# Nanobody design against archaeal large ribosomal subunit protein eL18

Target, eL18: MKRTGPTNPELQGLITELRKRGIAHDAALWKRIALDLERPTRQRRVVNLSRISRYSQENDVVVIPGKVLGAGSLSHKLTISAYQFSNGAKEKIEQAGGKVVPLLDLSKDAPKGKTIRIIG

Starting nanobody (numbered sequentially, not by an antibody scheme): QVQLVESGGGSVQAGGSLRLSCAASGNIDSIKMMGWFRQAPGKEREGVAALITSDGTTYYADSVKGRFTVSLDNAKNTVYLQMNSLKPEDTALYYCAADPGPIMNWRDQPNAFRYWGQGTQVTVSA

Co-folded model of the target and the binder:
Amino acid sequence: MKRTGPTNPELQGLITELRKRGIAHDAALWKRIALDLERPTRQRRVVNLSRISRYSQENDVVVIPGKVLGAGSLSHKLTISAYQFSNGAKEKIEQAGGKVVPLLDLSKDAPKGKTIRIIG
Amino acid sequence: QVQLVESGGGSVQAGGSLRLSCAASGNIDSIKMMGWFRQAPGKEREGVAALITSDGTTYYADSVKGRFTVSLDNAKNTVYLQMNSLKPEDTALYYCAADPGPIMNWRDQPNAFRYWGQGTQVTVSA
């Protein structure tokens, strides 16, 4: 059994809102992301761009339940949504023609017709 | 570099049961989601059931909920679909699929999975 959830009030608020949206809309995506964000801080996902590039396809919406770091490069255009981004990651995503979207914004207006893939 | 081989299809009368198997080989450690899809002639491929490999969480299409069960045998790297109370409407070619990252809108994006089996036919007669 994992011991504790996060104590950061802003992260707790995000988890609560994502869970609420998952329940209200019967949307497994947001329930899964909220679950993954509840992991203890030392277990929370930290993902480099190279891993994102390896496991994604052009024009995917990629959701990271954790932080995206700028190590590596992207080989294709992606919409990436995550709890946190390093400045280097944001720059490289945009340079590849993609964009960064906050998790709450994505939860309100998830794009139709695109594959939504979790990478972590 | 993942290969999927389905088996267990066949003909059965309505009300009967079948169990489909999908054996996975290759770089299977990279796979985070496995599932079953089906396609009847003249219809679009549709998602049937899916499983998150890390914790066993399962998802089902509404049309099969309560009748079908997806499960994973980690020792054999094999995913199963137990199909009970079969109806003629379940007649289709059933595909196993796998993906390195969970695709959470898998029901709306049936062709997004990276790896696919060749399919196994299930025919349910009245």
């Amino acid at each position: 059994m994992k011991r504790t959830g996060p104590t950061n009030p802003e992260l707790q608020g995000l988890i609560t809102e994502l869970r609420k949206r998952g329940i209200a809309h019967d949307a497994a995506l947001w329930k899964r992301i909220a679950l993954d964000l509840e992991r203890p801080t030392r277990q929370r996902r930290v993902v480099n761009l190279s891993r994102i590039s390896r496991y994604s396809q052009e024009n995917d919406v990629v959701v990271i339940p954790g932080k995206v770091l700028g190590a590596g490069s992207l080989s294709h255009k992606l919409t990436i949504s995550a709890y946190q981004f390093s400045n280097g990651a944001k720059e490289k995503i945009e340079q590849a023609g993609g964009k960064v979207v906050p998790l709450l914004d994505l939860s309100k207006d998830a794009p139709k017709g695109k594959t939504i893939r979790i990478i972590g | 570099q993942v290969q999927l081989v389905e088996s267990g299809g066949g003909s059965v009368q309505a009300g009967g049961s079948l169990r489909l198997s999908c054996a996975a080989s290759g770089n299977i450690d990279s796979i985070k989601m496995m599932g079953w899809f089906r396609q009847a002639p003249g219809k679009e491929r549709e998602g049937v059931a899916a499983l998150i490999t890390s914790d066993g969480t399962t998802y089902y299409a509404d049309s099969v909920k309560g009748r079908f069960t997806v499960s994973l045998d980690n020792a054999k790297n094999t995913v199963y679909l137990q199909m009970n109370s079969l109806k003629p409407e379940d007649t289709a070619l059933y595909y196993c699929a796998a993906d390195p990252g969970p695709i959470m809108n898998w029901r709306d994006q049936p062709n997004a999975f990276r790896y696919w089996g060749q399919g196994t036919q299930v025919t349910v007669s009245a």

All structures and binding outcomes here were computed, not measured.

## 1. Asn105→Leu

The first candidate carried the nanobody replacement Asn105→Leu. This CDR3 asparagine had hydrogen-bonded to the backbone of target Lys114 and Ile116. Predicted affinity fell sharply, and the starting design remained the current lead. No reliable complex emerged, probably because leucine's side chain cannot form those bonds.

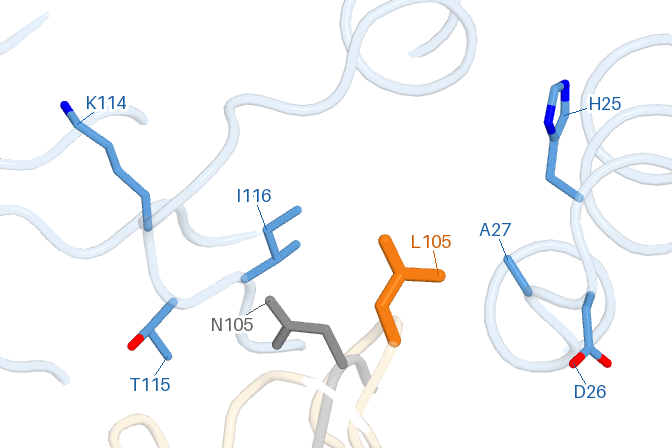
Asn105→Leu near target Lys114 and Ile116, with the old side chain gray, the new one orange and target residues blue. Throughout, dashed lines are the polar contacts of just the one model drawn; the text goes by what most predictions agree on, which may be fewer bonds.

## 2. Asp99→Leu

Asp99→Leu replaced a CDR3 residue that formed a salt bridge with target Arg117. This candidate was predicted to bind much more weakly. Its placement was uncertain, suggesting that the charge pair helped anchor the loop.

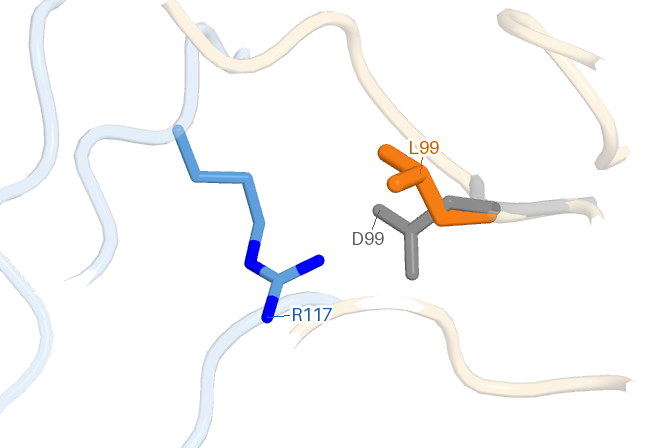
Asp99→Leu, overlaid on the earlier pose, beside target Arg117.

## 3. Ile52→Thr and Asn105→Arg

Ile52→Thr altered a CDR2 contact with target Arg32, while Asn105→Arg replaced the backbone-binding asparagine. Predicted affinity dropped steeply, with no dependable pose. Losing Asn105 may have sufficed, although the two effects were not separated.

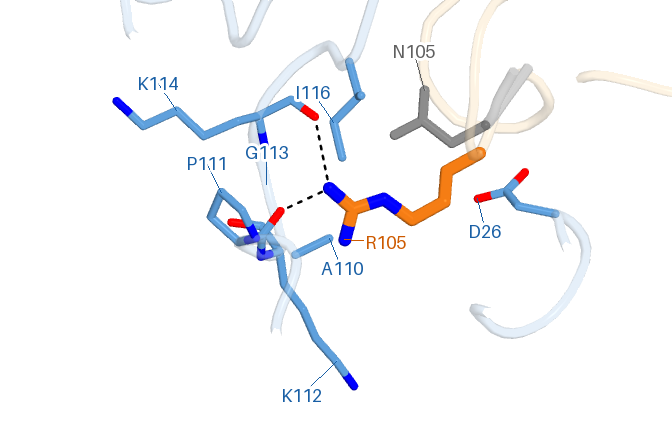
Asn105→Arg near target Asp26, Lys114 and Ile116.

## 4. Asp55→Glu and Pro102→Asp

Asp55→Glu lengthened the CDR2 salt-bridge partner of target Arg32, and Pro102→Asp changed a CDR3 residue lying against target Ile118. Weaker binding was predicted. Glu55 made no lasting contact, Asp102 took over the bridge, and the hydrogen bond to Arg32 passed from binder Thr57 to Tyr59. The rearranged network apparently served less well.

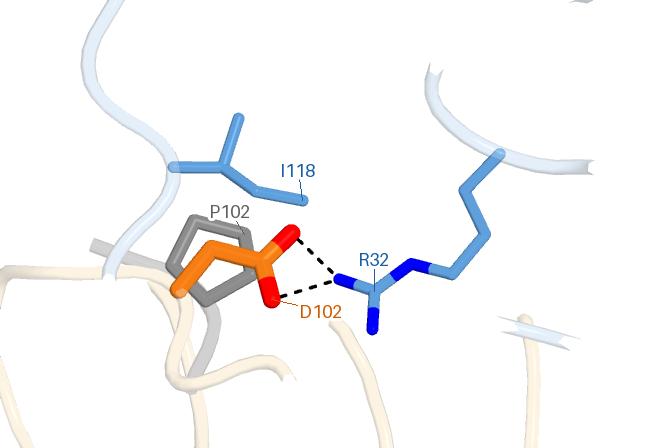
Pro102→Asp with target Arg32 and Ile118.

## 5. Gly101→Gln, Pro102→Met and Gln109→Leu

Three CDR3 replacements came together: Gly101→Gln, Pro102→Met and Gln109→Leu. On the target, the glycine had grazed Arg117 and Ile118, the proline had contacted Ile118, and the glutamine had rested on Lys114 and Thr115. The candidate was predicted to bind more tightly and became the current lead.

Gln101 reached target Tyr55, Arg117 and Ile119. Met102 kept the backbone hydrogen bond to target Ile118 and added packing against Arg32, while Leu109 met target Gly113 and Thr115. Broader packing plausibly outweighed the new proximity of two positive charges, binder Lys32 and target Arg51, but no single replacement could be credited.

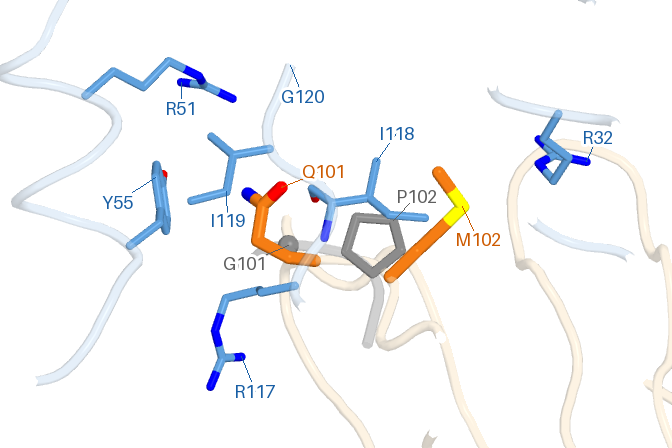
Pro102→Met and Gly101→Gln with target Arg32, Tyr55 and Arg117 to Ile119.

## 6. Met104→Trp

Met104→Trp enlarged a CDR3 side chain nestled among target Leu29, Trp30, Ile116 and Ile118. Predicted affinity fell greatly. Tryptophan kept the backbone bond to target Ile116 and touched Asp26, but lost Trp30 and Ile118. Its rigid rings probably fitted this hydrophobic patch less well than flexible methionine.

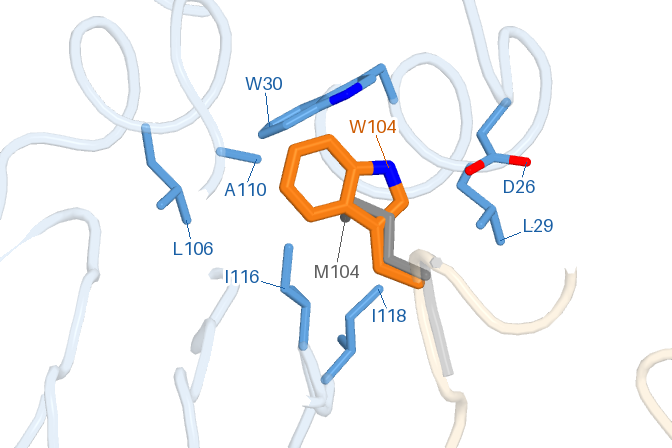
Met104→Trp among target Leu29, Trp30, Ile116 and Ile118.

## 7. Gln101→Thr

Gln101→Thr shortened the residue lying against target Tyr55, Arg117 and Ile119. Predicted affinity rose, making this the current lead. Thr101 still packed against Tyr55 and Arg117 and now hydrogen-bonded to that arginine, a likely source of the gain. Binder Met104 also reached target Ile33.

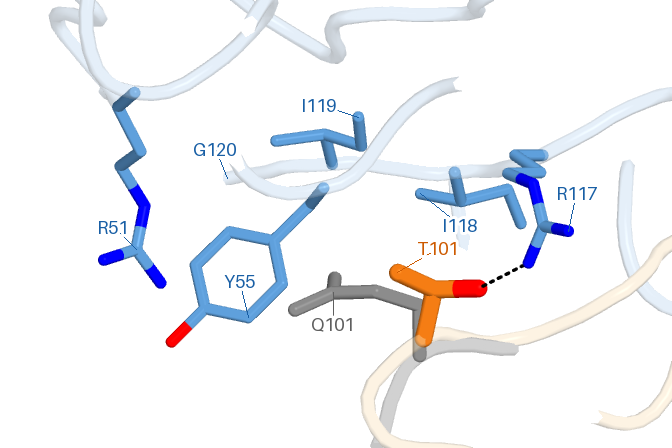
Gln101→Thr with target Tyr55, Arg117 and Ile119.

## 8. Leu109→Gln and Asn111→Ile

Leu109→Gln restored the original residue where leucine touched target Gly113 and Lys114, and Asn111→Ile changed a CDR3 position without stable contacts. Tighter binding was predicted, and both entered the current lead. Gln109 hydrogen-bonded to target Thr115, and the Ile111 backbone to target Gln57. Either bond could have helped, with isoleucine perhaps acting through loop shape.

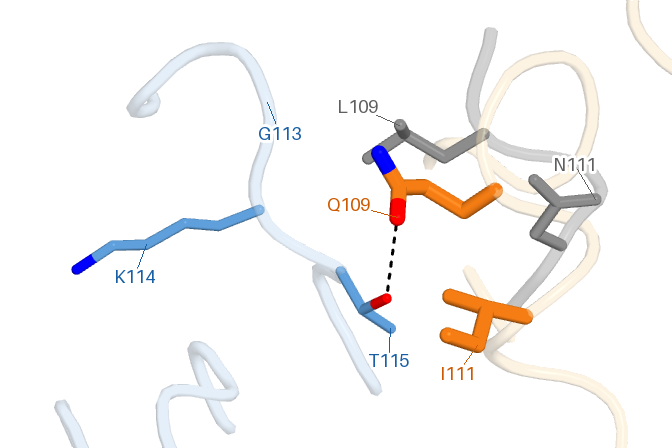
Leu109→Gln and Asn111→Ile with target Gly113, Lys114 and Thr115.

## 9. Asp99→Arg, Ile103→Thr and Ile111→Val

Asp99→Arg reversed the charge facing target Arg117, Ile103→Thr changed a CDR3 residue skimming target Leu29 and Thr115 to Arg117, and Ile111→Val trimmed the partner of target Gln57. The candidate was predicted to bind far more weakly and could not be placed reliably. Repulsion between the two arginines was a plausible cause, though not isolated.

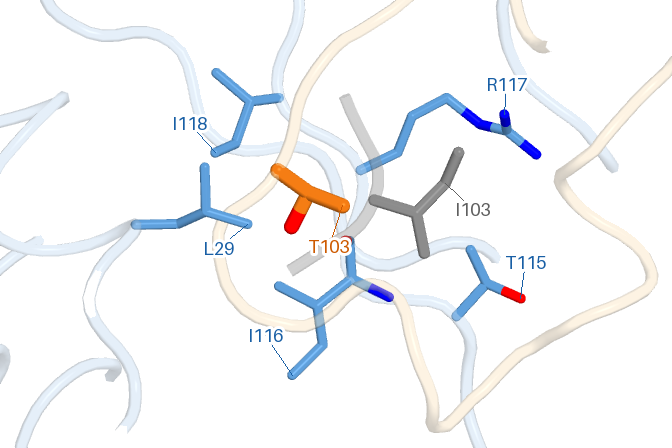
Ile103→Thr, overlaid on the earlier pose, near target Leu29 and Thr115 to Ile118.

## 10. Asp55→Asn and Asn105→Thr

Asp55→Asn neutralized the partner of target Arg32, and Asn105→Thr changed the residue bonded to the target backbone. Predicted affinity fell. Asn55 only brushed Arg32, and Thr105 bonded to target Ile116 but not Lys114. Binder Gln109 gained a bond to target Gly113, but the bonds to target Thr115 and Gln57 disappeared. Any of these losses could have mattered.

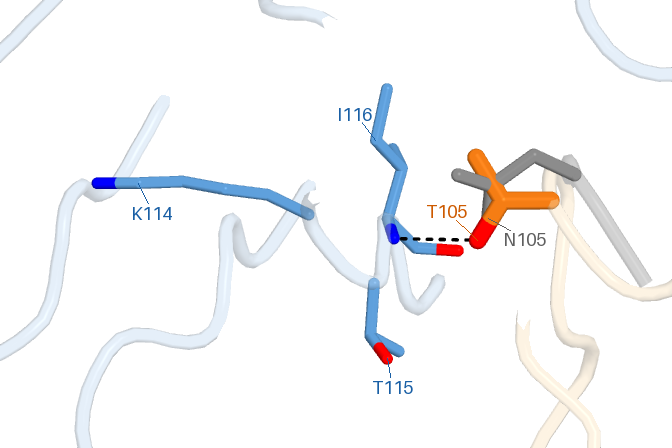
Asn105→Thr with target Lys114, Thr115 and Ile116.

## 11. Asn105→Gln

Asn105→Gln added one carbon to the side chain bridging target Lys114 and Ile116. This candidate was predicted to bind more weakly. Gln105 lost both hydrogen bonds and merely grazed target Asp26, suggesting that the amide needed asparagine's exact reach.

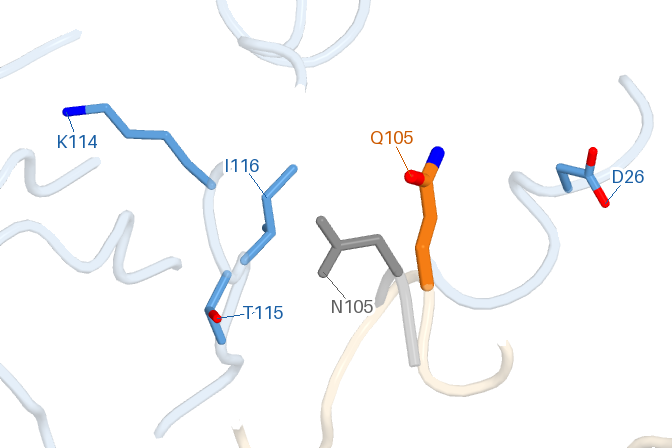
Asn105→Gln near target Asp26, Lys114 and Ile116.

## 12. Ala112→Gln

Ala112→Gln enlarged a CDR3 residue that touched target Thr115 and bonded through its backbone to target Arg117. Predicted affinity declined. Gln112 still touched Thr115, but its backbone bond vanished, as did the hydrogen bonds from binder Gln109 and Ile111. The extra bulk may have displaced this stretch of loop.

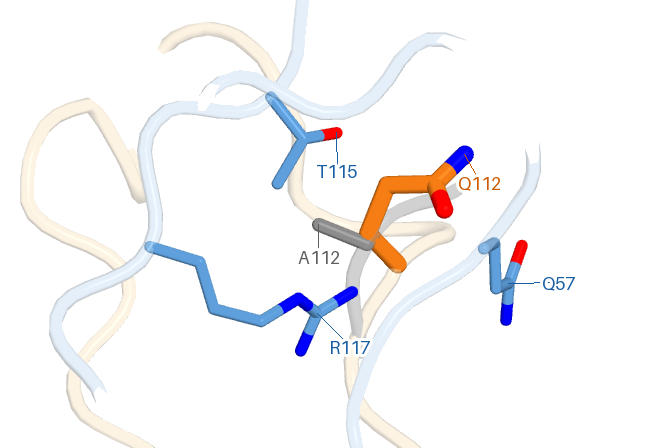
Ala112→Gln with target Gln57, Thr115 and Arg117.

## 13. Ile103→Glu

Ile103→Glu placed a charge where isoleucine had lightly touched target Leu29 and Thr115 to Arg117. A large fall in predicted affinity followed. Glu103 formed a salt bridge with target Arg117, yet binder Ile52, Tyr59 and Met104 lost contact with target Arg32, Leu29 and Trp30, respectively. The new bridge apparently came at the expense of packing against that helix.

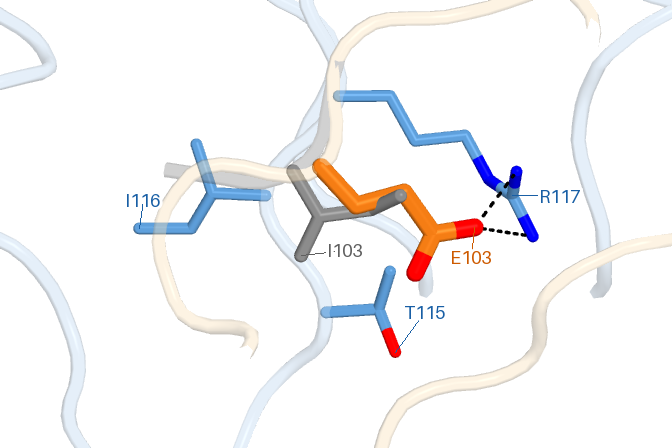
Ile103→Glu beside target Thr115, Ile116 and Arg117.

## 14. Met104→Trp

Met104→Trp was tried on the updated lead, where methionine still contacted target Leu29, Trp30, Ile116 and Ile118. Weaker binding was predicted. Tryptophan touched target Ala28 but again missed Trp30 and Ile118, and binder Ile52 and Tyr59 each lost a helix contact, consistent with a poor steric fit.

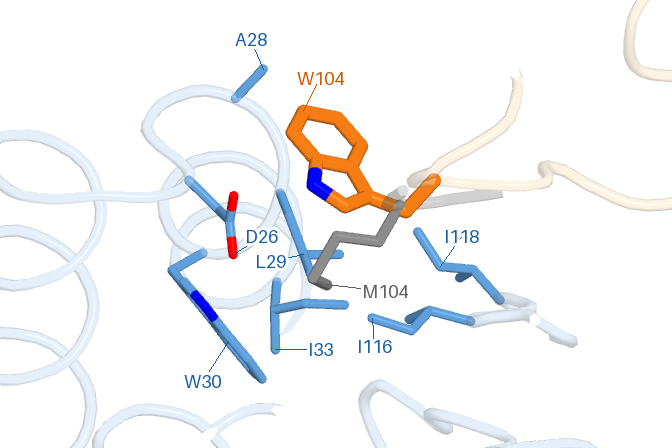
Met104→Trp among target Ala28, Leu29, Trp30 and Ile118.

## 15. Ile52→Val, Asp55→Tyr and Met102→Ser

Ile52→Val, Asp55→Tyr and Met102→Ser changed three residues in contact with target Arg32. Predicted affinity fell. Val52 and Ser102 no longer reached that arginine, while binder Tyr55 lay against it and hydrogen-bonded to target Asp36 and Arg39. Those bonds seemingly did not repay the lost packing and salt bridge.

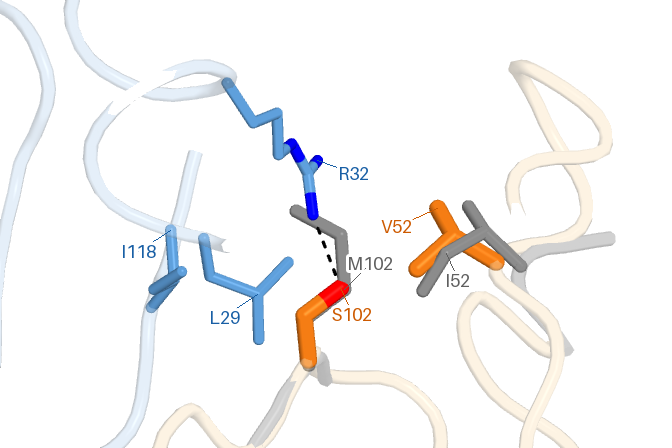
Met102→Ser and Ile52→Val with target Leu29, Arg32 and Ile118.

## 16. Tyr59→Arg and Asp99→Thr

Tyr59→Arg replaced a CDR2 ring resting on target Ala28 and Leu29, and Asp99→Thr replaced the acid paired with target Arg117. The candidate was predicted to bind much more weakly. Arg59 formed a salt bridge with target Asp26 but left Leu29, and Thr99 scarcely reached Arg117. Given candidate 2, losing Asp99 probably contributed heavily.

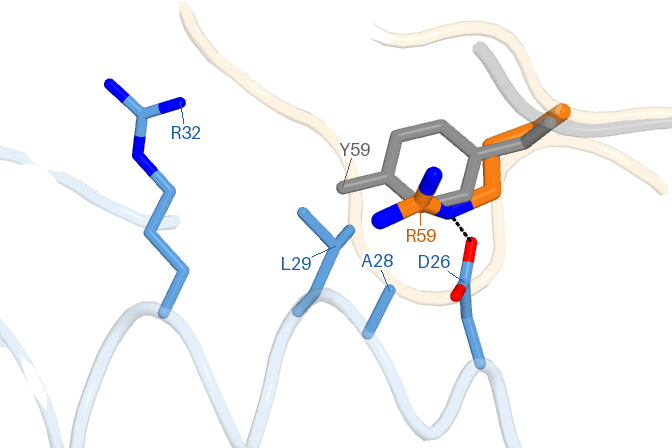
Tyr59→Arg with target Asp26, Ala28 and Leu29.

## 17. Tyr59→Arg and Ala112→Arg

Tyr59→Arg, at the contact with target Ala28 and Leu29, was paired with Ala112→Arg, beside target Thr115 and Arg117. Predicted affinity decreased. Arg59 and Arg112 formed salt bridges with target Asp26 and Asp60, respectively, but binder Ile52 left target Arg32 and binder Gln109 left target Thr115. The added charge pairs apparently could not offset the disrupted contacts.

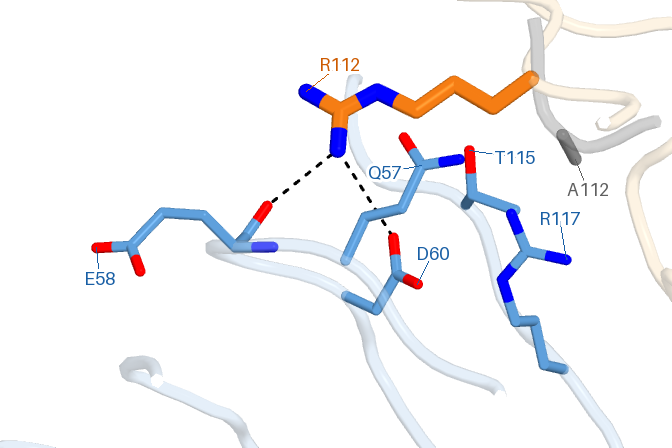
Ala112→Arg with target Glu58, Asp60, Thr115 and Arg117.

## The resulting design

Candidate 8 was the best overall and was predicted to bind much more tightly than the starting nanobody. It carried Gly101→Thr, Pro102→Met and Asn111→Ile, with Gln109 restored.

Final sequence: QVQLVESGGGSVQAGGSLRLSCAASGNIDSIKMMGWFRQAPGKEREGVAALITSDGTTYYADSVKGRFTVSLDNAKNTVYLQMNSLKPEDTALYYCAADPTMIMNWRDQPIAFRYWGQGTQVTVSA

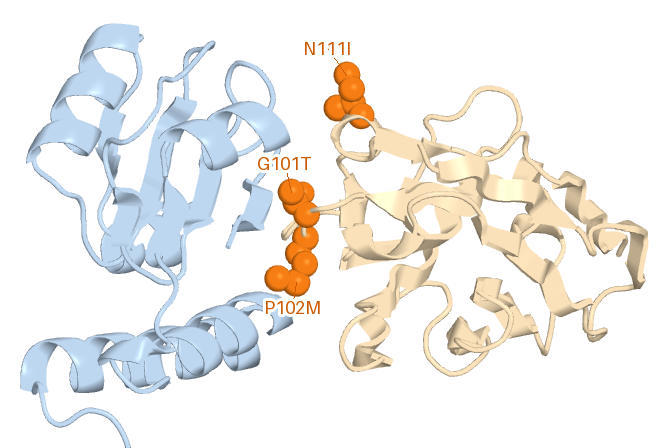
The final complex, with the target pale blue, the binder pale orange and side chains that differ from the start as orange spheres.

The predictions favored a CDR3 whose backbone paired with the target strand, through Met102 at target Ile118 and Met104 at target Ile116. The clearest side-chain preferences were an acid at binder position 99 for target Arg117, flexible hydrophobic methionine at 104, and asparagine's short amide at 105. Threonine was preferred to glutamine at 101, isoleucine to glutamate at 103, and small alanine to larger residues at 112.

Support for Met102, Gln109 and Ile111, and for CDR2 residues Ile52, Asp55 and Tyr59 against the target helix, came only from combined replacements. The predictions argued against removing Asp99 or Asn105, enlarging positions 104 or 112, and gaining salt bridges at the cost of existing packing.